A protein surface that mixes exposed hydrophobic side chains with many acidic ones poses a double problem: a binder must cover the greasy parts while leaving each charge either a partner or access to water. Such a surface was the site here, on the autophagy protein LC3C (microtubule-associated proteins 1A/1B light chain 3C), and the binder was a nanobody. All structures and binding outcomes below were computed, not measured.

Target sequence: MSCSQVIIERYEREKFLPPLDKTKFLVPHELTMTQFVTIIRNRMALLPTQAFYLLISDSGLSSMSLTMAQVYKEQQDEDGFLYMTYASQEMFGH

Starting nanobody: EVQLLESGGGEVQPGGSLRLSCAASGFKFSKNIMHWYRQAPGKQREWVSTIINAAFIDYASSVKGRFTISRDNAKNTLYLQMSSLRAEDTAVYYCAKKIYGPDITEPEYYWGQGTLVTVKP

Structure prediction before any mutation:
């Protein structure tokens, strides 16, 4: 069973979302971005009305149906980690 | 090797405009969040603006409405259009790229050499 090494960081200027209790995740390759976002939301104990983006640099939250394997293959860093940033929708006037 | 090269600085009168550029190389520019920072003489470096992509842009309150960040991923170039310049905007402006690592606990950045913007009083 293959896993992706993911680092998730809070957007440095984020004002609305709580910090995550951990930043390093081992994520199964078959997990979709939608499923991963749900896990992160639950870990932050977000209310249903709280929205956020999970961003990979300038790629944004594009294909939510992609698996972690697909995202990892294209977007991983040289050091073998996939880096993501989370931010609230409110930070960007949406 | 990561390289960031700022240009476009100069002397302007209050109310004037300048466009700064940052030529980037040594990394996948289109895959990176990019920032502008500035440092006035005798002060700490301060954040000015961040661009993730065209839909996700953020500004310091002191420059919002006057400065516009943009990027051209085909040319690996970051821009800062500055308008309505004030004496308080006098600073060396730096283009920045975050350094990522699994063990980094404090934000670290690659910096360019900077480009000086002087707004005469």
């Amino acid at each position: 069973m293959s896993c992706s090494q993911v680092i998730i960081e809070r957007y440095e200027r984020e004002k609305f979302l709580p910090p995550l209790d951990k930043t390093k995740f081992l994520v199964p390759h078959e997990l979709t971005m939608t499923q991963f976002v749900t896990i992160i939301r639950n870990r932050m104990a977000l209310l249903p009305t709280q929205a956020f983006y999970l961003l990979i640099s300038d790629s944004g939250l594009s294909s939510m149906s992609l698996t972690m394997a697909q995202v990892y293959k294209e977007q991983q860093d040289e050091d073998g980690f996939l880096y993501m940033t989370y931010a609230s929708q409110e930070m960007f006037g949406h | 090797e990561v390289q960031l090269l700022e240009s476009g600085g100069g002397e302007v009168q209050p109310g004037g405009s300048l466009r700064l550029s940052c030529a980037a190389s040594g990394f996948k520019f289109s895959k990176n969040i990019m920032h502008w920072y500035r440092q006035a003489p005798g002060k700490q470096r301060e954040w000015v603006s961040t661009i993730i992509n065209a839909a996700f842009i953020d500004y310091a309150s002191s420059v919002k409405g006057r400065f516009t960040i943009s990027r051209d991923n085909a040319k690996n170039t970051l821009y800062l259009q500055m308008s309505s310049l004030r004496a308080e905007d006098t600073a060396v402006y730096y283009c920045a790229k975050k350094i990522y690592g699994p063990d980094i606990t404090e934000p670290e950045y690659y910096w360019g050499q900077g480009t000086l913007v002087t707004v005469k009083p």

Numbering runs sequentially along each chain, and residues belong to the nanobody unless marked as the target's. At the start, CDR2 covered target Y11, L55 and F92, while CDR3 met target E9, E12 and K24. Each variant was compared with the working design, the best one so far.

Carrying S30→K + K98→I, the modelled complex appeared far less stable than the starting one. In CDR1, S30 had only grazed target D58, whereas K98 in CDR3 had formed a salt bridge with target E9. No reliable pose emerged, but isoleucine cannot make that bridge, a plausible cost.

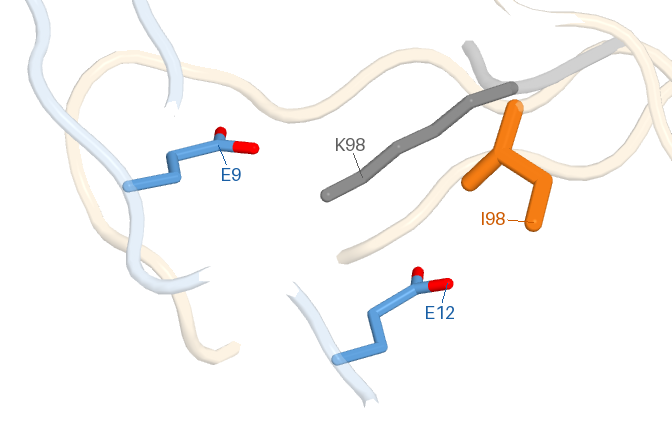
K98→I laid onto the earlier pose, with the old side chain gray, the new one orange, and target E9 and E12 blue. The close-ups each come from a single predicted structure, whose polar contacts are dashed; the description keeps to bonds found in a majority of the models.

Owing to I57→V + Y100→R, the predicted complex strengthened greatly. Position 57 in CDR2 only brushed target F92 before and after. In CDR3, arginine kept the tyrosine's packing against target Y83 and added a salt bridge to target E9. A long side chain with a positive tip probably suited this spot, though neither edit was tested alone. Both entered the working design.

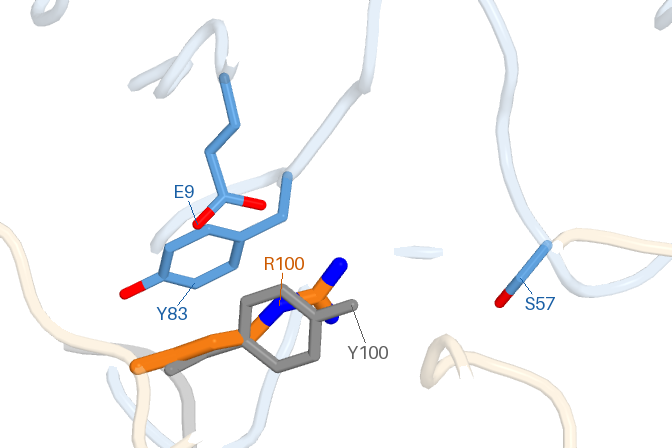
Y100→R with target E9, S57 and Y83.

In the R100→S + P102→L variant, the predicted interaction was greatly weakened, leaving no trustworthy pose. Serine could not replace the bridge to target E9, and losing the proline that had rested against target F81 may also have loosened CDR3.

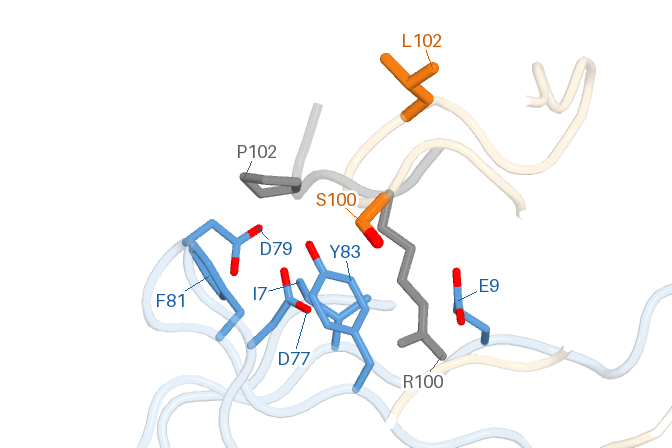
R100→S + P102→L laid onto the earlier pose, near target E9, F81 and Y83.

With D58→W + R100→L, the modelled complex appeared far less stable than the working design. D58 in CDR2 had hydrogen-bonded to target Y11, so two polar partners became hydrophobic at once. That was a likely cause, although the variant could not be placed reliably.

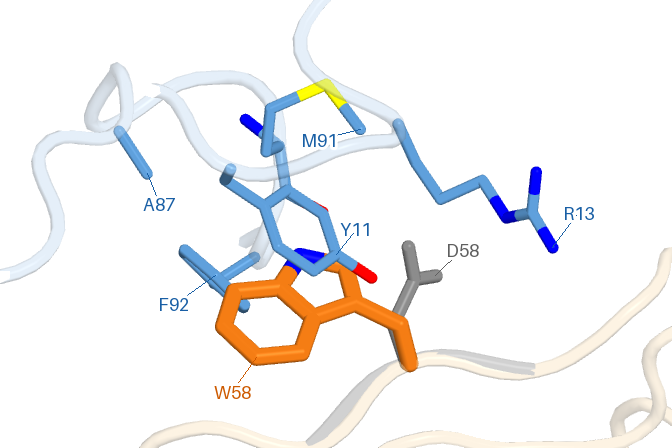
D58→W laid onto the earlier pose, near target Y11, R13 and F92.

After I33→W + D58→F, the predicted complex weakened. In CDR1, I33 had touched target T85, and tryptophan also reached target Y11, L55 and S57. However, F58 lay against target F92 without the hydrogen bond to target Y11, and I52, N53 and F56 each lost packing. The added bulk may have displaced CDR2.

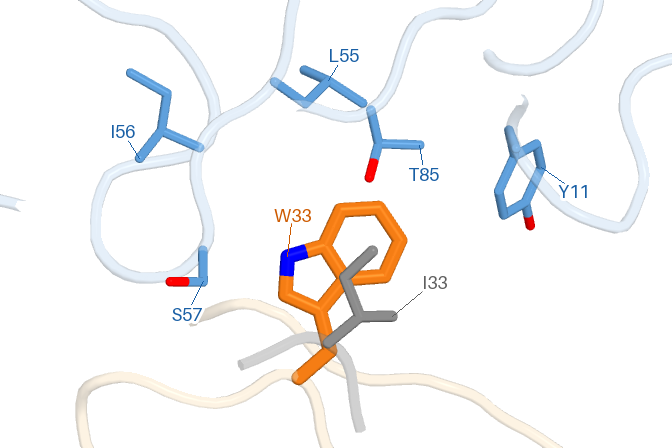
I33→W with target Y11, L55, S57 and T85.

In the I52→L + F56→I variant, the predicted interaction was roughly preserved. Both CDR2 positions stayed hydrophobic: L52 lost target S57 but retained target Y11, L55 and F92, while I56 kept the phenylalanine's partners, target Y53, L55 and F92. Neither edit was kept.

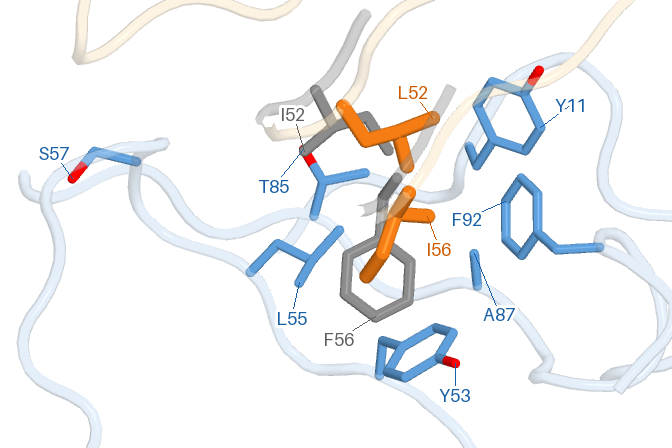
I52→L + F56→I with target Y11, Y53, L55 and F92.

Carrying S30→R + R100→G, the modelled complex appeared much less stable. R30 gained a salt bridge to target D58, and K28 bridged to target D77 and E78, but glycine left target E9 and Y83 without the arginine. New ion pairs in CDR1 apparently could not compensate.

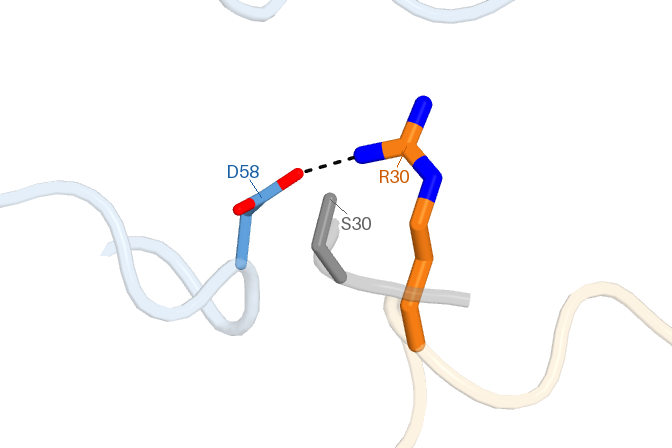
S30→R with target D58.

Owing to K31→H + R100→V, the predicted complex weakened sharply, and its pose became uncertain. K31 in CDR1 had hydrogen-bonded to the backbone of target E74 and leaned on target Q75. Histidine has less reach, and valine cannot pair with target E9, so either edit could have contributed.

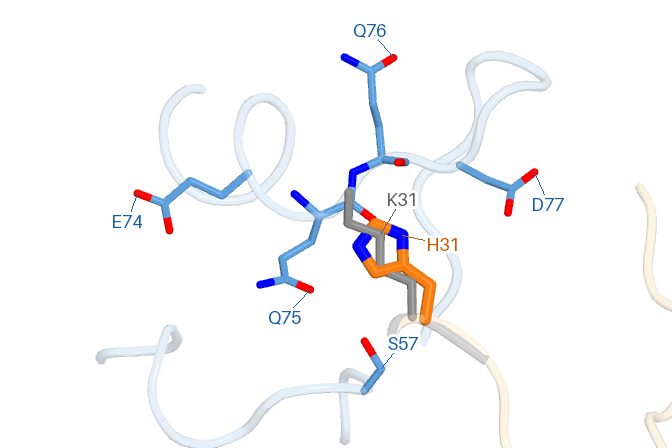
K31→H with target S57, E74 and Q75.

In the K28→R + F56→V variant, the predicted interaction was weakened. Position 28 in CDR1 remained at the fringe. V56 held target F92 but lost target Y53 and L55, suggesting that valine was too small to span the patch.

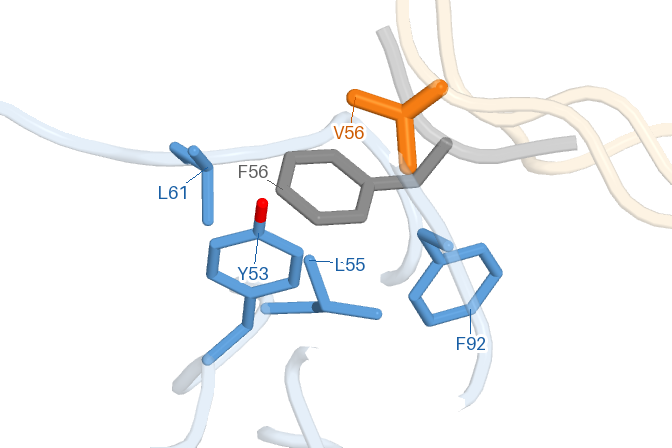
F56→V with target Y53, L55 and F92.

Carrying F56→H + K98→E, the modelled complex appeared about as stable as the working design, which stayed unchanged. Histidine's ring preserved the packing at position 56. E98 gave up salt bridges to target E9 and E12 and placed a like charge near the latter. Framework Y37 gained a hydrogen bond to target R13, but the contacts did not fully explain this tolerance.

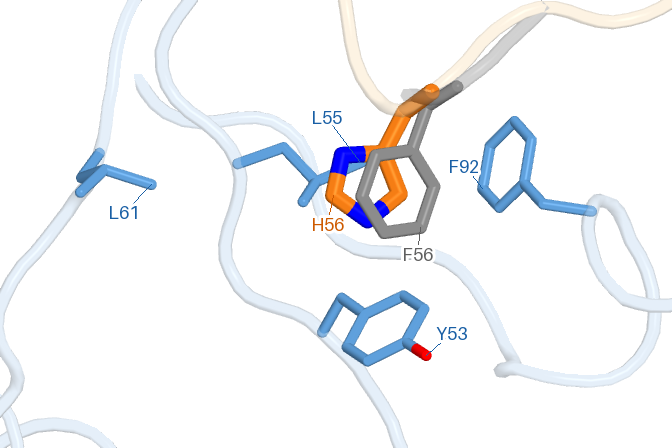
F56→H with target Y53, L55 and F92.

Following I52→L + Y109→R, the predicted complex weakened. L52 lost target S57 and F92. In CDR3, R109 replaced a hydrogen bond to target E12 with a salt bridge, but K98 lost its own bridge there, so the two cations may have competed for one carboxylate.

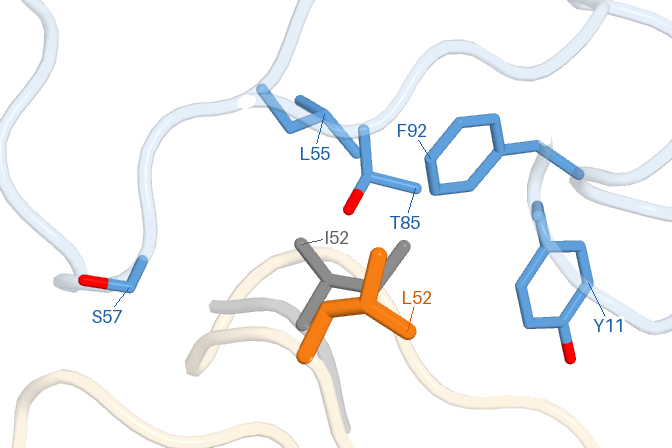
I52→L with target Y11, L55, S57 and F92.

In the K28→T + I33→P variant, the predicted interaction was strengthened. Where lysine had scarcely reached target E78, threonine packed against it and hydrogen-bonded through both backbone and side chain. P33 gave up target T85, which I52 picked up. Proline may have helped shape CDR1, but the contributions could not be separated. Both edits joined the working design.

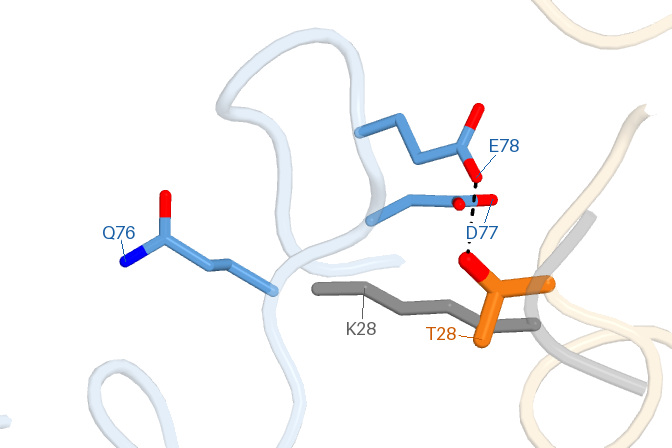
K28→T with target Q76, D77 and E78.

With N32→I + N53→Y, the modelled complex appeared far less stable than this new working design. Two hydrogen bonds vanished, from N32 in CDR1 to target D77 and from N53 in CDR2 to the backbone of target I56. Tyrosine spread across target residues 55 to 58, but broader packing seemed a poor substitute.

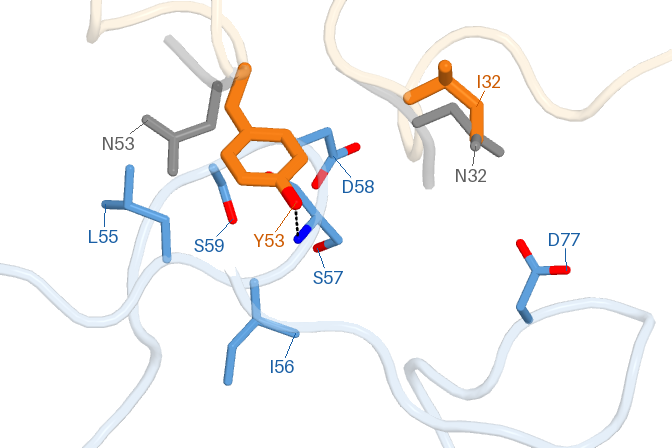
N32→I + N53→Y with target I56, S57, D58 and D77.

Owing to F56→I + K98→V, the predicted complex weakened greatly. F56 had by now settled against target Y11, L55, A87 and Q89, whereas isoleucine met only target L55 and F92. Valine lost both of the lysine's salt bridges. Since glutamate had been tolerated at position 98, polarity may have mattered more there than positive charge.

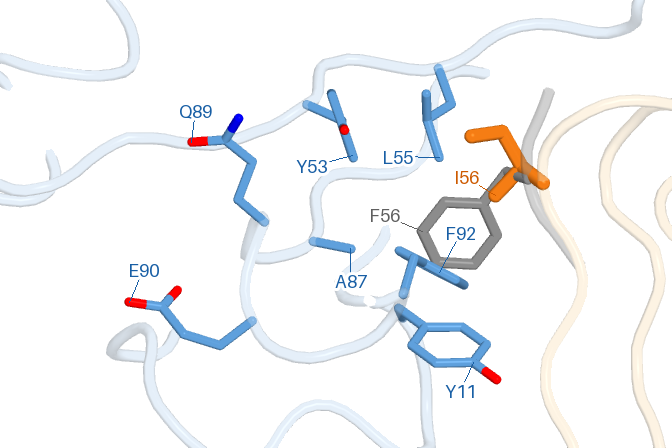
F56→I with target Y11, L55, A87, Q89 and F92.

In the N53→H + R100→I variant, the predicted interaction was much weaker. H53 shifted to target S59, without the hydrogen bond to target I56. I100 still lay against target Y83 but could not bridge to target E9, again suggesting that packing alone was insufficient.

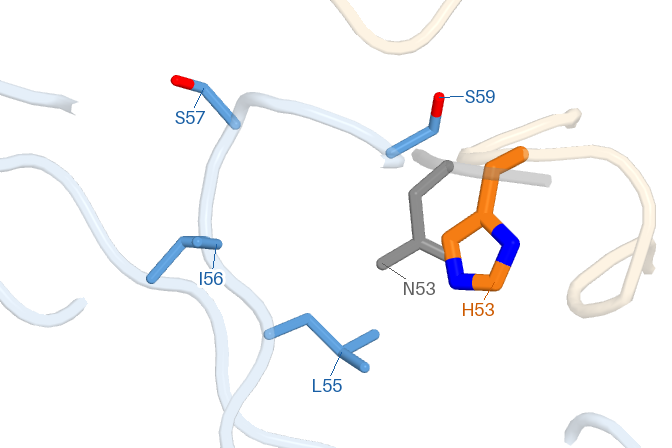
N53→H with target I56, S57 and S59.

Carrying G26→H + F56→L, the modelled complex appeared far less stable. Position 26 in CDR1 made no lasting contact either way, though glycine's flexibility may have mattered. Leucine kept target L55 but exchanged target Y11, A87 and Q89 for target F92, perhaps fitting less well than a flat ring.

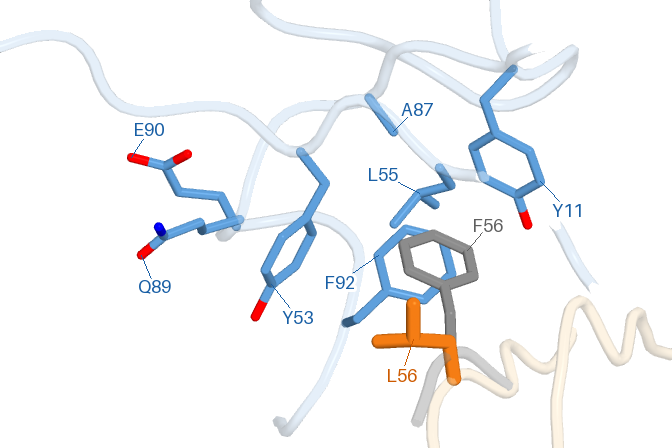
F56→L with target Y11, L55, A87, Q89 and F92.

After D58→L + R100→K, the predicted complex weakened severely, with no dependable pose. Leucine could not hydrogen-bond to target Y11. Lysine kept the charge that had paired with target E9 but lacked arginine's broad hydrogen-bonding tip. Which change mattered more remained open.

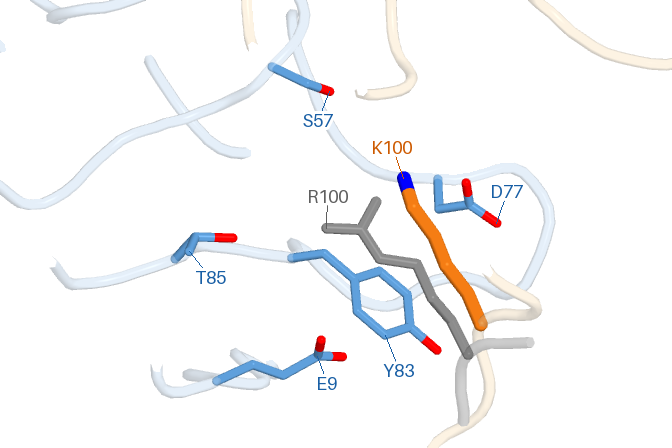
R100→K laid onto the earlier pose, near target E9, D77 and Y83.

In the F27→H + P102→T variant, the predicted interaction was weakened. Local contacts did not explain this: position 27 in CDR1 still skimmed target E78, and T102 retained target I7, K24 and F81. Neighbouring T28 and G101 lost backbone hydrogen bonds to target E78 and Y83, respectively, hinting at altered loop shapes.

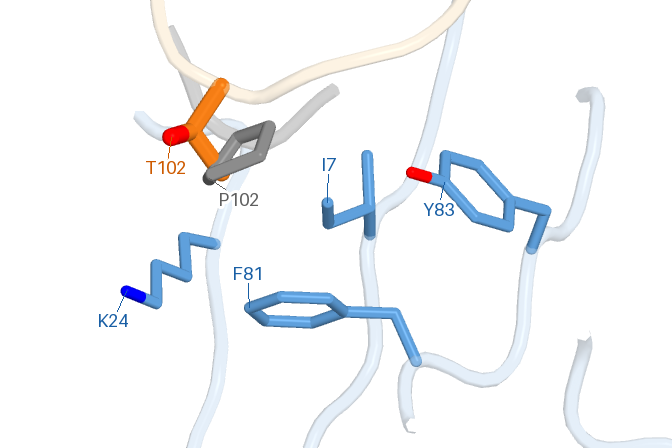
P102→T with target I7, K24, F81 and Y83.

Owing to S30→Y + N32→F, the predicted complex weakened. Y30 gained packing against target D58, but F32 lacked the hydrogen bond to target D77, and T28 lost its hold on target E78. The two rings probably disturbed the polar fit of CDR1.

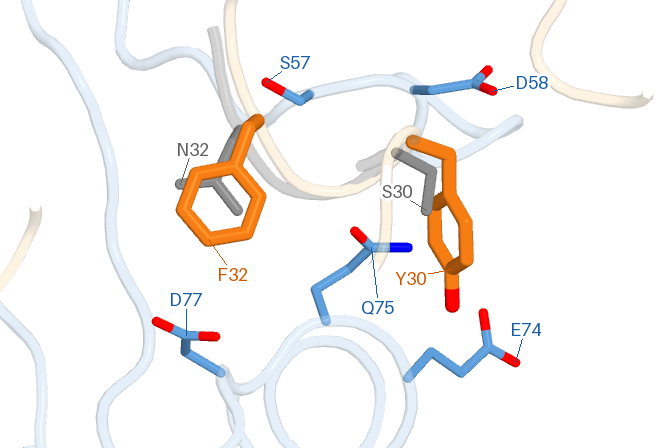
S30→Y + N32→F with target S57, D58 and D77.

The best design overall carried K28→T + I33→P + I57→V + Y100→R. It was predicted to bind far better than the start, with a confidently modelled interface.

Final nanobody: EVQLLESGGGEVQPGGSLRLSCAASGFTFSKNPMHWYRQAPGKQREWVSTIINAAFVDYASSVKGRFTISRDNAKNTLYLQMSSLRAEDTAVYYCAKKIRGPDITEPEYYWGQGTLVTVKP

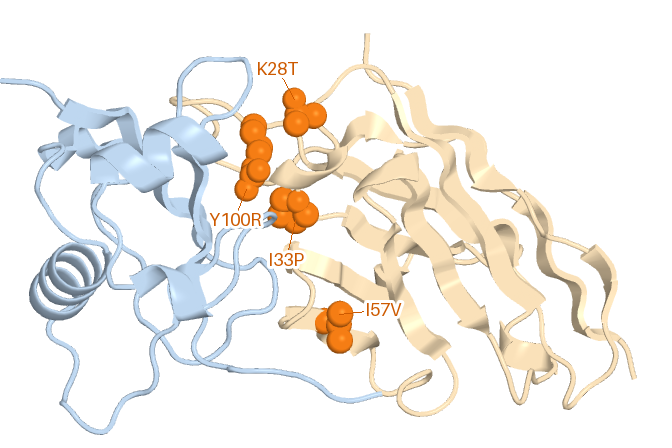
The final complex, with the target pale blue, the nanobody pale orange and the side chains that differ from the start as orange spheres.

Against this target, the predictions favored arginine at position 100, pairing with target E9 while lying against target Y83. Every variant that replaced it fared far worse, although each carried a second edit. Nearby, they favored proline at 102 and a polar residue at 98, with D103 meeting target K24 and Y109 meeting target E12. Over target Y11 and L55, they favored isoleucine at 52 and a ring at 56, where isoleucine had been tolerated only in an earlier background.

Around that hydrophobic patch, the predictions favored short hydrogen-bonding side chains: T28 for target E78 (introduced together with P33), N32 for target D77, N53 for the backbone of target I56, and D58 for target Y11. They argued against swapping these for bulky or greasy residues, shrinking position 56 to valine, or adding positive charge merely because the surface is acidic.